A binding site made of loops poses an awkward chemical problem: hydrophobic side chains lie among charged groups and exposed backbone, and a binder must cover the former while compensating the latter for any water it displaces. The target here, a pentapeptide repeat-containing protein from Bacillales, offers such a site near its N-terminus.

Target sequence: MTEVDLIKYPLNQAYITDCIFNNMHLINIEMYSSTICSSSFVFANLENADFYKADVSYANFTNANLQNTRFAKSDCIETIFNSANLSDAKLVAALFDNADFRNANLQHADVSESTFENVLLKGAKLTGVRGLEEAFIKSINIGTPEQPNILIGGEARKWLEVMSN

The starting design is a 91-residue minibinder: MNTIQLKNVPVDVIARILRSIKDSGYNVKVYKNPNSGLDEEFLEELEELLEELDVPFSRFEDEDGNELEPDDLPDPDQKLFIFFTPADEEQ

This is the structural model for those sequences.
Amino acid sequence: MTEVDLIKYPLNQAYITDCIFNNMHLINIEMYSSTICSSSFVFANLENADFYKADVSYANFTNANLQNTRFAKSDCIETIFNSANLSDAKLVAALFDNADFRNANLQHADVSESTFENVLLKGAKLTGVRGLEEAFIKSINIGTPEQPNILIGGEARKWLEVMSN
Amino acid sequence: MNTIQLKNVPVDVIARILRSIKDSGYNVKVYKNPNSGLDEEFLEELEELLEELDVPFSRFEDEDGNELEPDDLPDPDQKLFIFFTPADEEQ
Repeated sequence: MTEVDLIKYPLNQAYITDCIFNNMHLINIEMYSSTICSSSFVFANLENADFYKADVSYANFTNANLQNTRFAKSDCIETIFNSANLSDAKLVAALFDNADFRNANLQHADVSESTFENVLLKGAKLTGVRGLEEAFIKSINIGTPEQPNILIGGEARKWLEVMSN
Repeated sequence: MNTIQLKNVPVDVIARILRSIKDSGYNVKVYKNPNSGLDEEFLEELEELLEELDVPFSRFEDEDGNELEPDDLPDPDQKLFIFFTPADEEQ
């Protein structure tokens, strides 16, 4: 029995709002174009999962393994990625407004054409992040919601470029 | 034991999930909001799915967690919680 049997029934183009998949083994799962709003994947293993064009707004990926996932063109508004592993993730043209990446691993992720507005980044690992020059960076918060440290426009871009090295 | 919680999910999506995990030991809890449409049709489709998949154990609960008998299922306008529990031996 191989991992392929676990993806035999993909969840593409599915309505799965307010659902809980915590602690599940979901490697290689396909959820492209799905509506996943407010669903929880806390501690889930979603390595290589496909969320292309998915609506994952308000979803919770705290402590999830999202290595090498595809979030391209996804709606990640107010999505929680606290302590998630997003290394090598493909985040191209995704919307991250008000997303929470505190303590997340974003090393080598591709953020080309993505949008960052009021994004929490304290403790995030950003070494090797690609595509910053093509990203739409409006603001980031490198503090906490309780003690904010908000960088805007060029200042936010400069900070991200420094941390990506 | 981890429990998948599905809220107002169409039977087609429930079927895809149950087929993916039927031998994995995960439990499934399904919530049905009374405003989500054809409750009687939903229950018929769900019962057919459970029979097709030979799900060994299920139970129904009201919103307060009281177990319901199949003959005591609430009106379509009331919330219904449906649990799918695999037939696992203790220890």

All structures and effects on binding are a prediction model's plausible guesses, and none is measured. Each round mutates the running best, initially the starting design. Residues belong to the binder unless labelled as the target's.

## Round 1: L6W and R16W

L6, in strand 1, rests against target C19 and F21, while R16, in helix 1, hydrogen-bonds to the backbone of target P10 and N12. Changing both to tryptophan is predicted to diminish binding, and the starting design stays. The variant cannot be placed reliably on the target. Crowding or lost hydrogen bonds could be responsible.

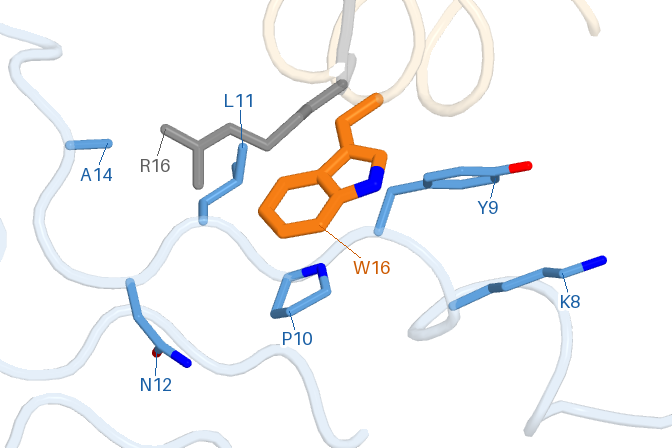
R16W overlaid on the earlier pose near target P10, L11 and N12, with the old side chain gray, the new one orange and target residues blue. Here and below, any dashes link polar atoms that lie close in one sampled model; the discussion ignores those that don't recur across predictions.

## Round 2: M1S and D72E

Neither loop residue, M1 or D72, has a steady target contact. The pair is predicted to boost binding and is carried forward. S1 grazes target N22 and N23, and E72 has no steady partner. Elsewhere, R16 meets target L11, while S20 touches target I7 and bonds to the backbone of target K8, suggesting an indirect benefit through helix 1.

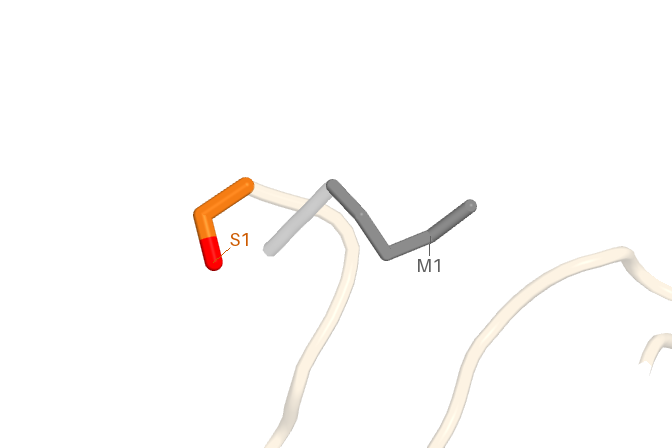
M1S, with no target residue close enough to draw.

## Round 3: L6F and R16K

L6 lies against target C19; R16 touches target Y9 and L11 and bonds to the backbone of target N12. These mutations are predicted to diminish binding sharply and are dropped. Again no reliable pose emerges. Position 6 may not accommodate a ring, or position 16 may need arginine's branched set of hydrogen-bond donors.

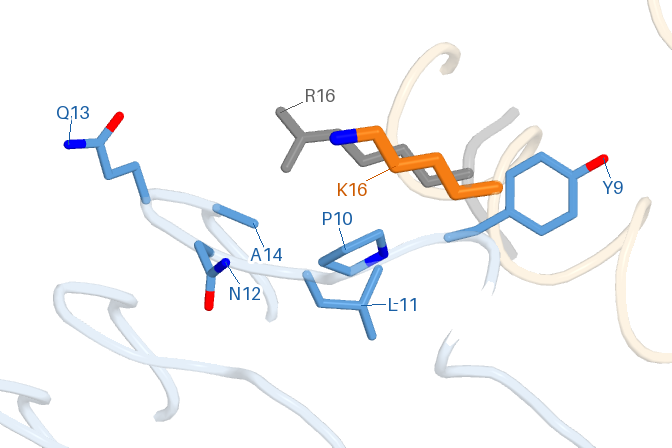
R16K beside target Y9, L11 and N12.

## Round 4: F84Y

F84, in strand 3, makes no consistent contact with the target. Adding a hydroxyl is predicted to boost binding greatly, giving a new running best. Y84 leans on target L6. Although Y26 leaves target M24, loop residue N8 now pairs its backbone with target T17 and hydrogen-bonds to target D18. This new polar anchor may account for much of the gain.

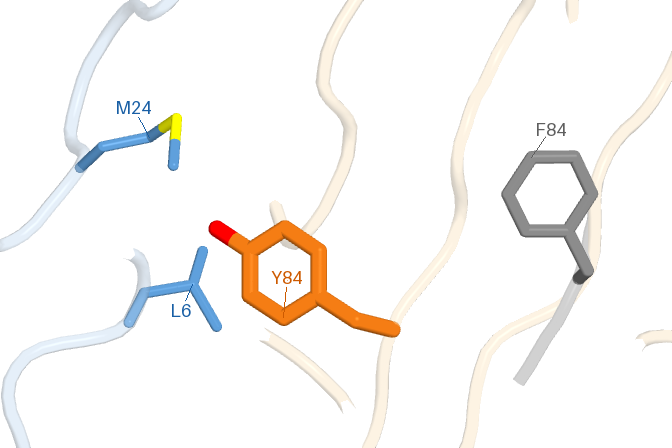
F84Y near target L6 and M24, with the old binder overlaid on the new pose.

## Round 5: Y84L

Leucine replaces the tyrosine that rests on target L6. Predicted binding is about the same, so Y84 stays. L84 only brushes target T2, V4 and M24, while Y26 gains a bond to the backbone of target E3. Apparently neither the ring nor the hydroxyl is indispensable here.

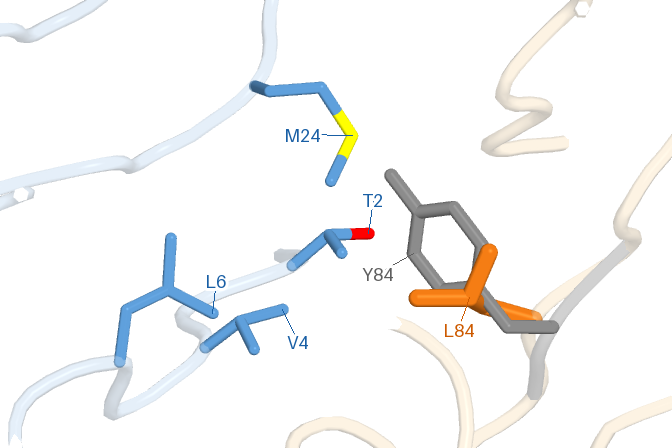
Y84L among target T2, V4, L6 and M24.

## Round 6: P10S and I21M

Loop residue P10 sits against target Y15, and I21, in helix 1, against target L6. Together the mutations are predicted to boost binding, and both are kept. Yet S10 scarcely reaches target Y15, M21 has no steady partner, and V9 loses target I16. The contacts do not explain the gain.

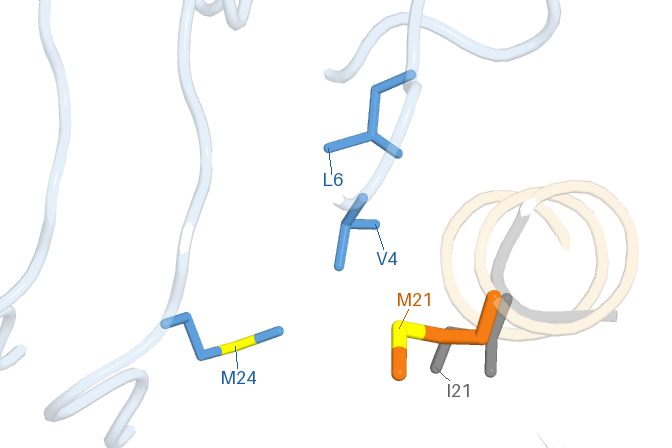
I21M near target V4, L6 and M24.

## Round 7: V13M and S20W

In helix 1, V13 covers target A14 and I16, and S20 skims target L6 and Y9. Enlarging both is predicted to diminish binding, leaving the running best unchanged. M13 touches target L11 and A14, and W20 spreads over target L6, Y9, M24 and L26. However, R16 and S24 lose their bonds to the backbone of target N12 and D5, respectively, which may outweigh the added packing.

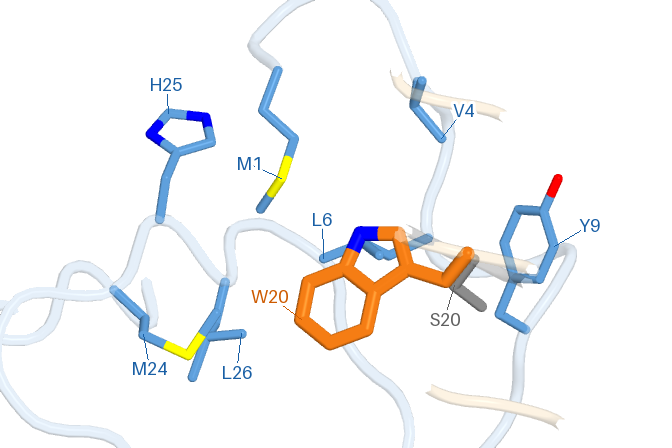
S20W with target L6, Y9, M24 and L26.

## Round 8: Y84R

In the running best, Y84 now lies against target M24. Arginine here is predicted to diminish binding and is not retained. R84 contacts target L6, and V9 regains target I16. A charged group is probably costly to place among these nonpolar side chains.

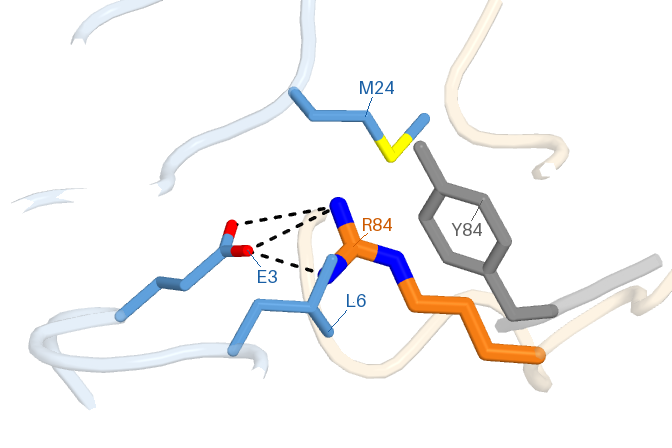
Y84R near target E3, L6 and M24.

## Round 9: M21Q and S24E

M21 has no steady partner, while S24, a turn further along helix 1, bonds to the backbone of target D5. The pair is predicted to diminish binding severely and is discarded. Q21 grazes target L26, E24 holds no contact, and the binder shifts: Y26 engages target M24 and H25 as N8 releases target T17 and D18. Losing both polar anchors is a likely cause.

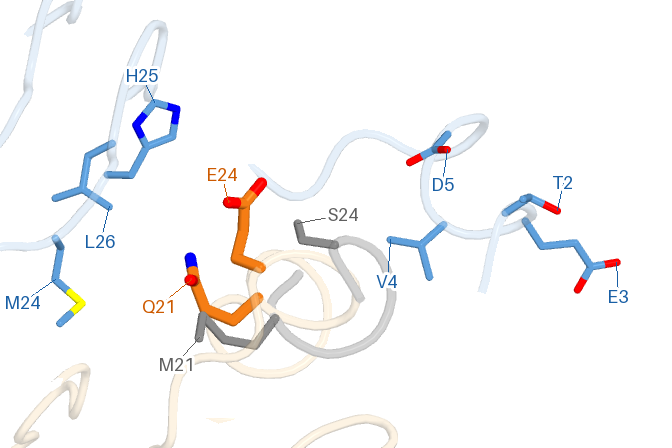
S24E and M21Q with target V4, D5, M24 and L26.

## Round 10: I17M

I17, in helix 1, touches target L11. Methionine leaves predicted binding essentially level, and I17 remains. M17 reaches target I7, L11, I16 and F21, but the cost of ordering a flexible side chain may cancel the broader hydrophobic contact.

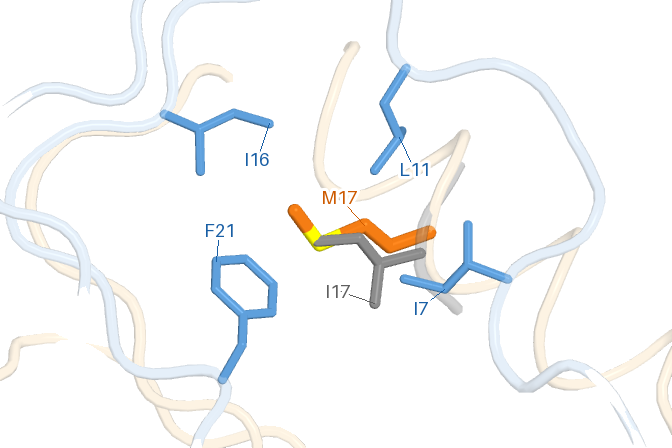
I17M among target I7, L11, I16 and F21.

## Round 11: N8L and S20R

N8 pairs backbones with target T17 and also hydrogen-bonds to target T17 and D18; S20 lightly touches target L6 and Y9. Binding is predicted to diminish, so neither mutation is kept. L8 rests on target Y15 instead. R20 bonds to the backbone of target L6 and I27 and lies along target Y9, L26 and I29, while S24 loses target D5. The new contacts seem not to repay the lost hydrogen bonds.

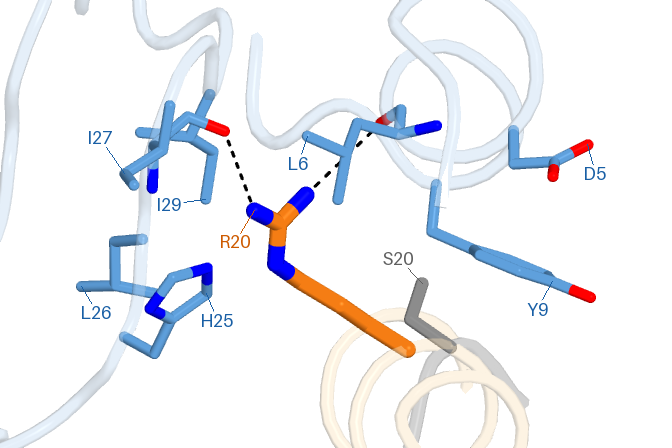
S20R near target L6, Y9, L26, I27 and I29.

## Round 12: I17V and M21A

Two helix 1 side chains shrink: I17, which contacts target L11, and M21, which lacks a steady contact. This is predicted to diminish binding greatly, and the running best stands. V17 still meets target L11, and A21 has no partner. S24 gains target V4 and Y26 gains target M24 and H25, but N8 detaches from target T17 and D18. Reduced bulk may change how the helix sits.

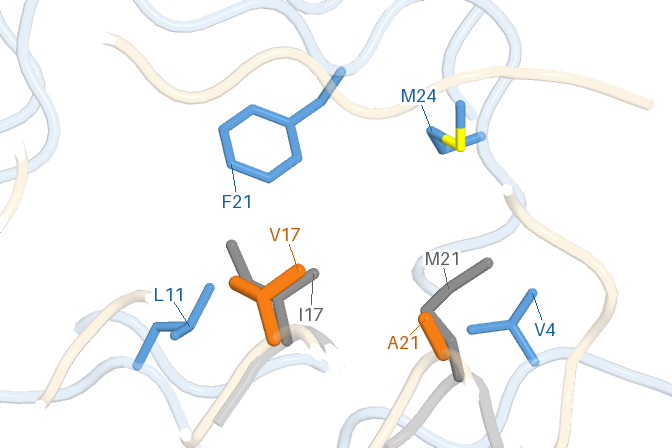
I17V and M21A with target V4, L11, F21 and M24.

## Round 13: Y84F

Y84, lying on target M24, reverts to phenylalanine. The reversion is predicted to diminish binding steeply and is rejected. F84 has no steady contact, and the N8 anchor disappears, although L6 gains target F21 and Y26 gains target M24. This mirrors round 4 and suggests that positions 84 and 8 are coupled. Why leucine is tolerated when phenylalanine is not remains unexplained.

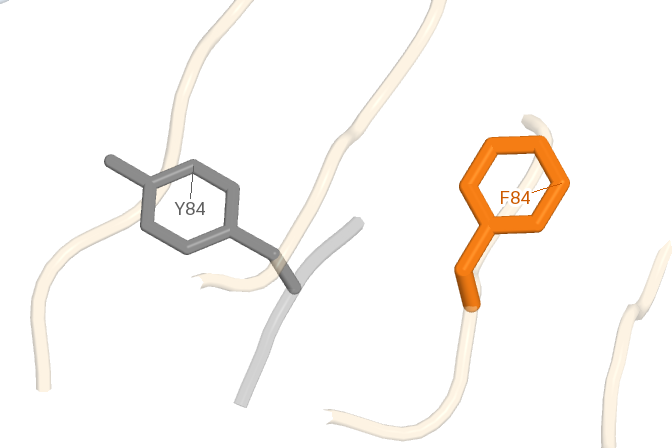
Y84F with the old binder overlaid on the new pose and no target residue near enough to draw.

## Round 14: M21A and K79R

Neither M21 nor K79, in strand 3, consistently touches the target. Mutating both is predicted to diminish binding strongly, and the variant is set aside. The new side chains also lack partners, but N8 again leaves target T17 and D18 as Y26 meets target M24 and H25. Rounds 9, 12 and 14 share this pattern and all remove M21, implying an indirect role for it, though none isolates it.

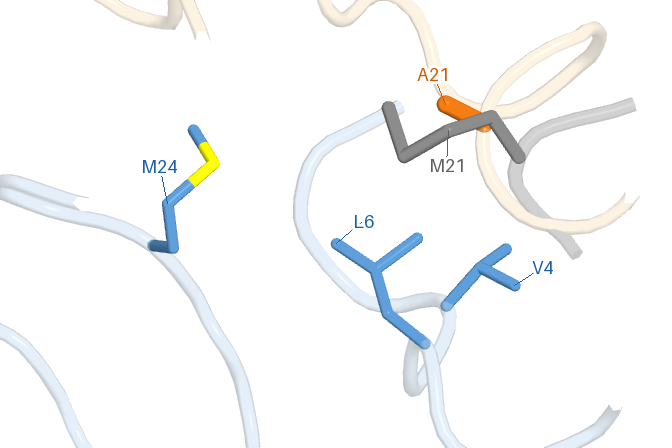
M21A near target V4, L6 and M24.

## Round 15: D23E and Q78R

D23, in helix 1, touches target Y9, while loop residue Q78 bonds to the backbone of target D18 and rests on target I20. The longer side chains are predicted to diminish binding and are not adopted. Both preserve these contacts, and E23 adds a hydrogen bond to target Y9, so the contacts leave the decline unexplained.

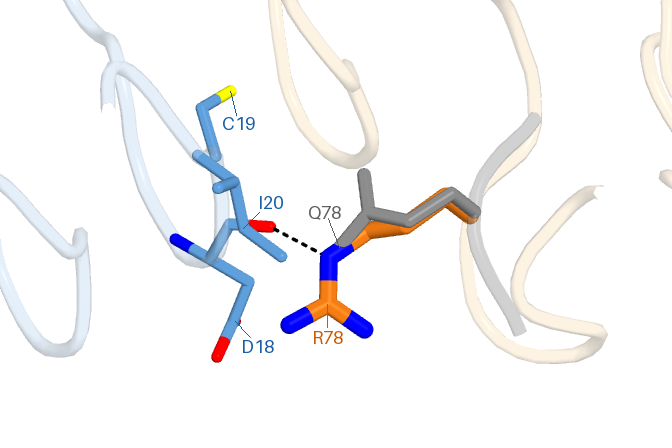
Q78R beside target D18, C19 and I20.

## Round 16: S10Y

S10 makes only glancing contact with target Y15. With tyrosine, predicted binding hardly moves, and serine stays. Y10 does settle against target Y15, but this contact seems to matter little, consistent with the dispensability of proline in round 6.

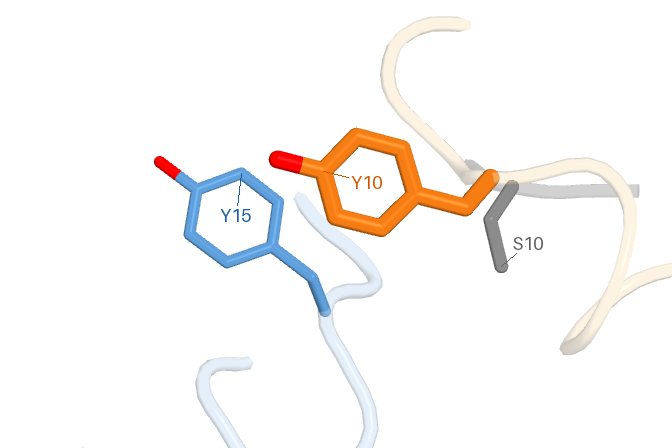
S10Y beside target Y15.

## Round 17: N8G and Q78P

N8 hydrogen-bonds to target T17 and D18, and Q78 engages target D18 and I20. Glycine and proline in their place are predicted to diminish binding substantially, and both are dropped. G8 retains only the backbone pairing with target T17, P78 loses contact, and V9 picks up target I16. Removing two amide side chains probably costs useful hydrogen bonds, though altered loop flexibility may contribute.

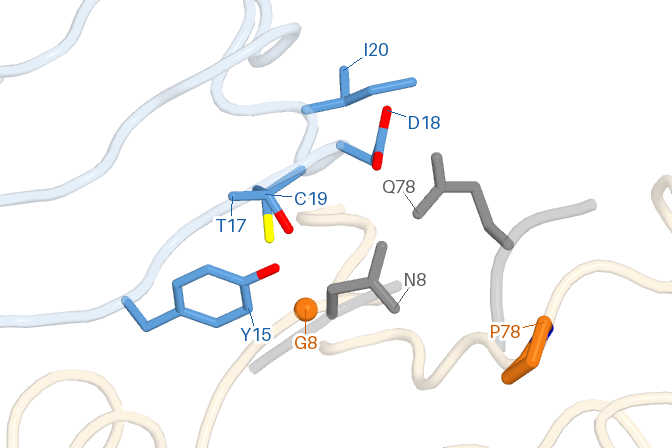
N8G and Q78P with target T17, D18 and I20.

## Round 18: I4R

I4, in strand 1, nestles against target F21 and M24. Arginine is predicted to diminish binding drastically, so isoleucine remains. The variant has no dependable pose, plausibly because this hydrophobic patch cannot compensate for burying a charge.

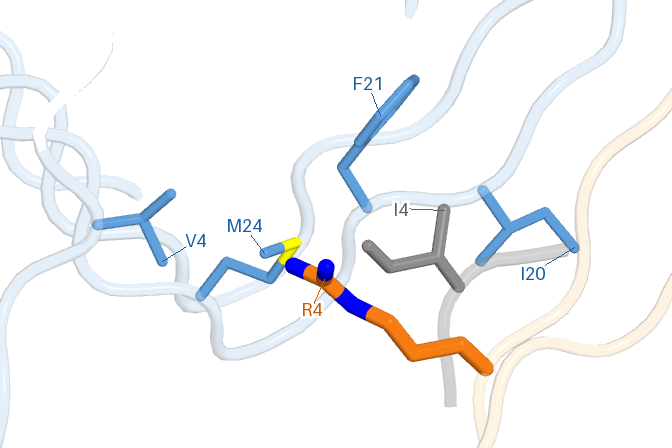
I4R overlaid on the earlier pose near target V4, I20, F21 and M24.

## The final design

The overall best is the design from round 6, carrying M1S, P10S, I21M, D72E and F84Y. It is predicted to bind far better than the start, and its interface is modelled with confidence.

Final sequence: SNTIQLKNVSVDVIARILRSMKDSGYNVKVYKNPNSGLDEEFLEELEELLEELDVPFSRFEDEDGNELEPDELPDPDQKLFIFYTPADEEQ

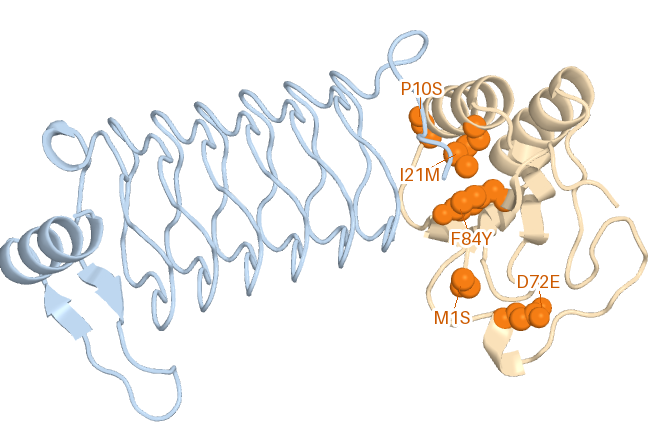
The final complex, with the target pale blue, the binder pale orange and side chains that differ from the start as orange spheres.

The predictions favor a binder that combines backbone pairing with compact hydrophobic side chains. Q5 and N8 pair with the backbone of target I20 and T17, respectively, while the amides of N8 and Q78 add hydrogen bonds around target D18, which K7 also touches. Aliphatic residues suit the nonpolar patches: I4 on target F21 and M24, L6 on target C19, V13 on target A14 and I16, and isoleucine or methionine at position 17 on target L11. R16, S24 and Y26 supply polar groups for the exposed backbone of target N12, D5 and T2, and D23 lies against target Y9.

Position 84 favors tyrosine, with leucine comparable where tried, over arginine and especially phenylalanine. Methionine appears preferable at position 21 despite lacking a steady contact. The predictions disfavor arginine at position 4 and, on the evidence of paired mutations only, aromatic residues at 6, replacement of R16 and bulky residues at 20. Above all, they disfavor extra packing that comes at the expense of the hydrogen bonds to target T17, D18 and D5.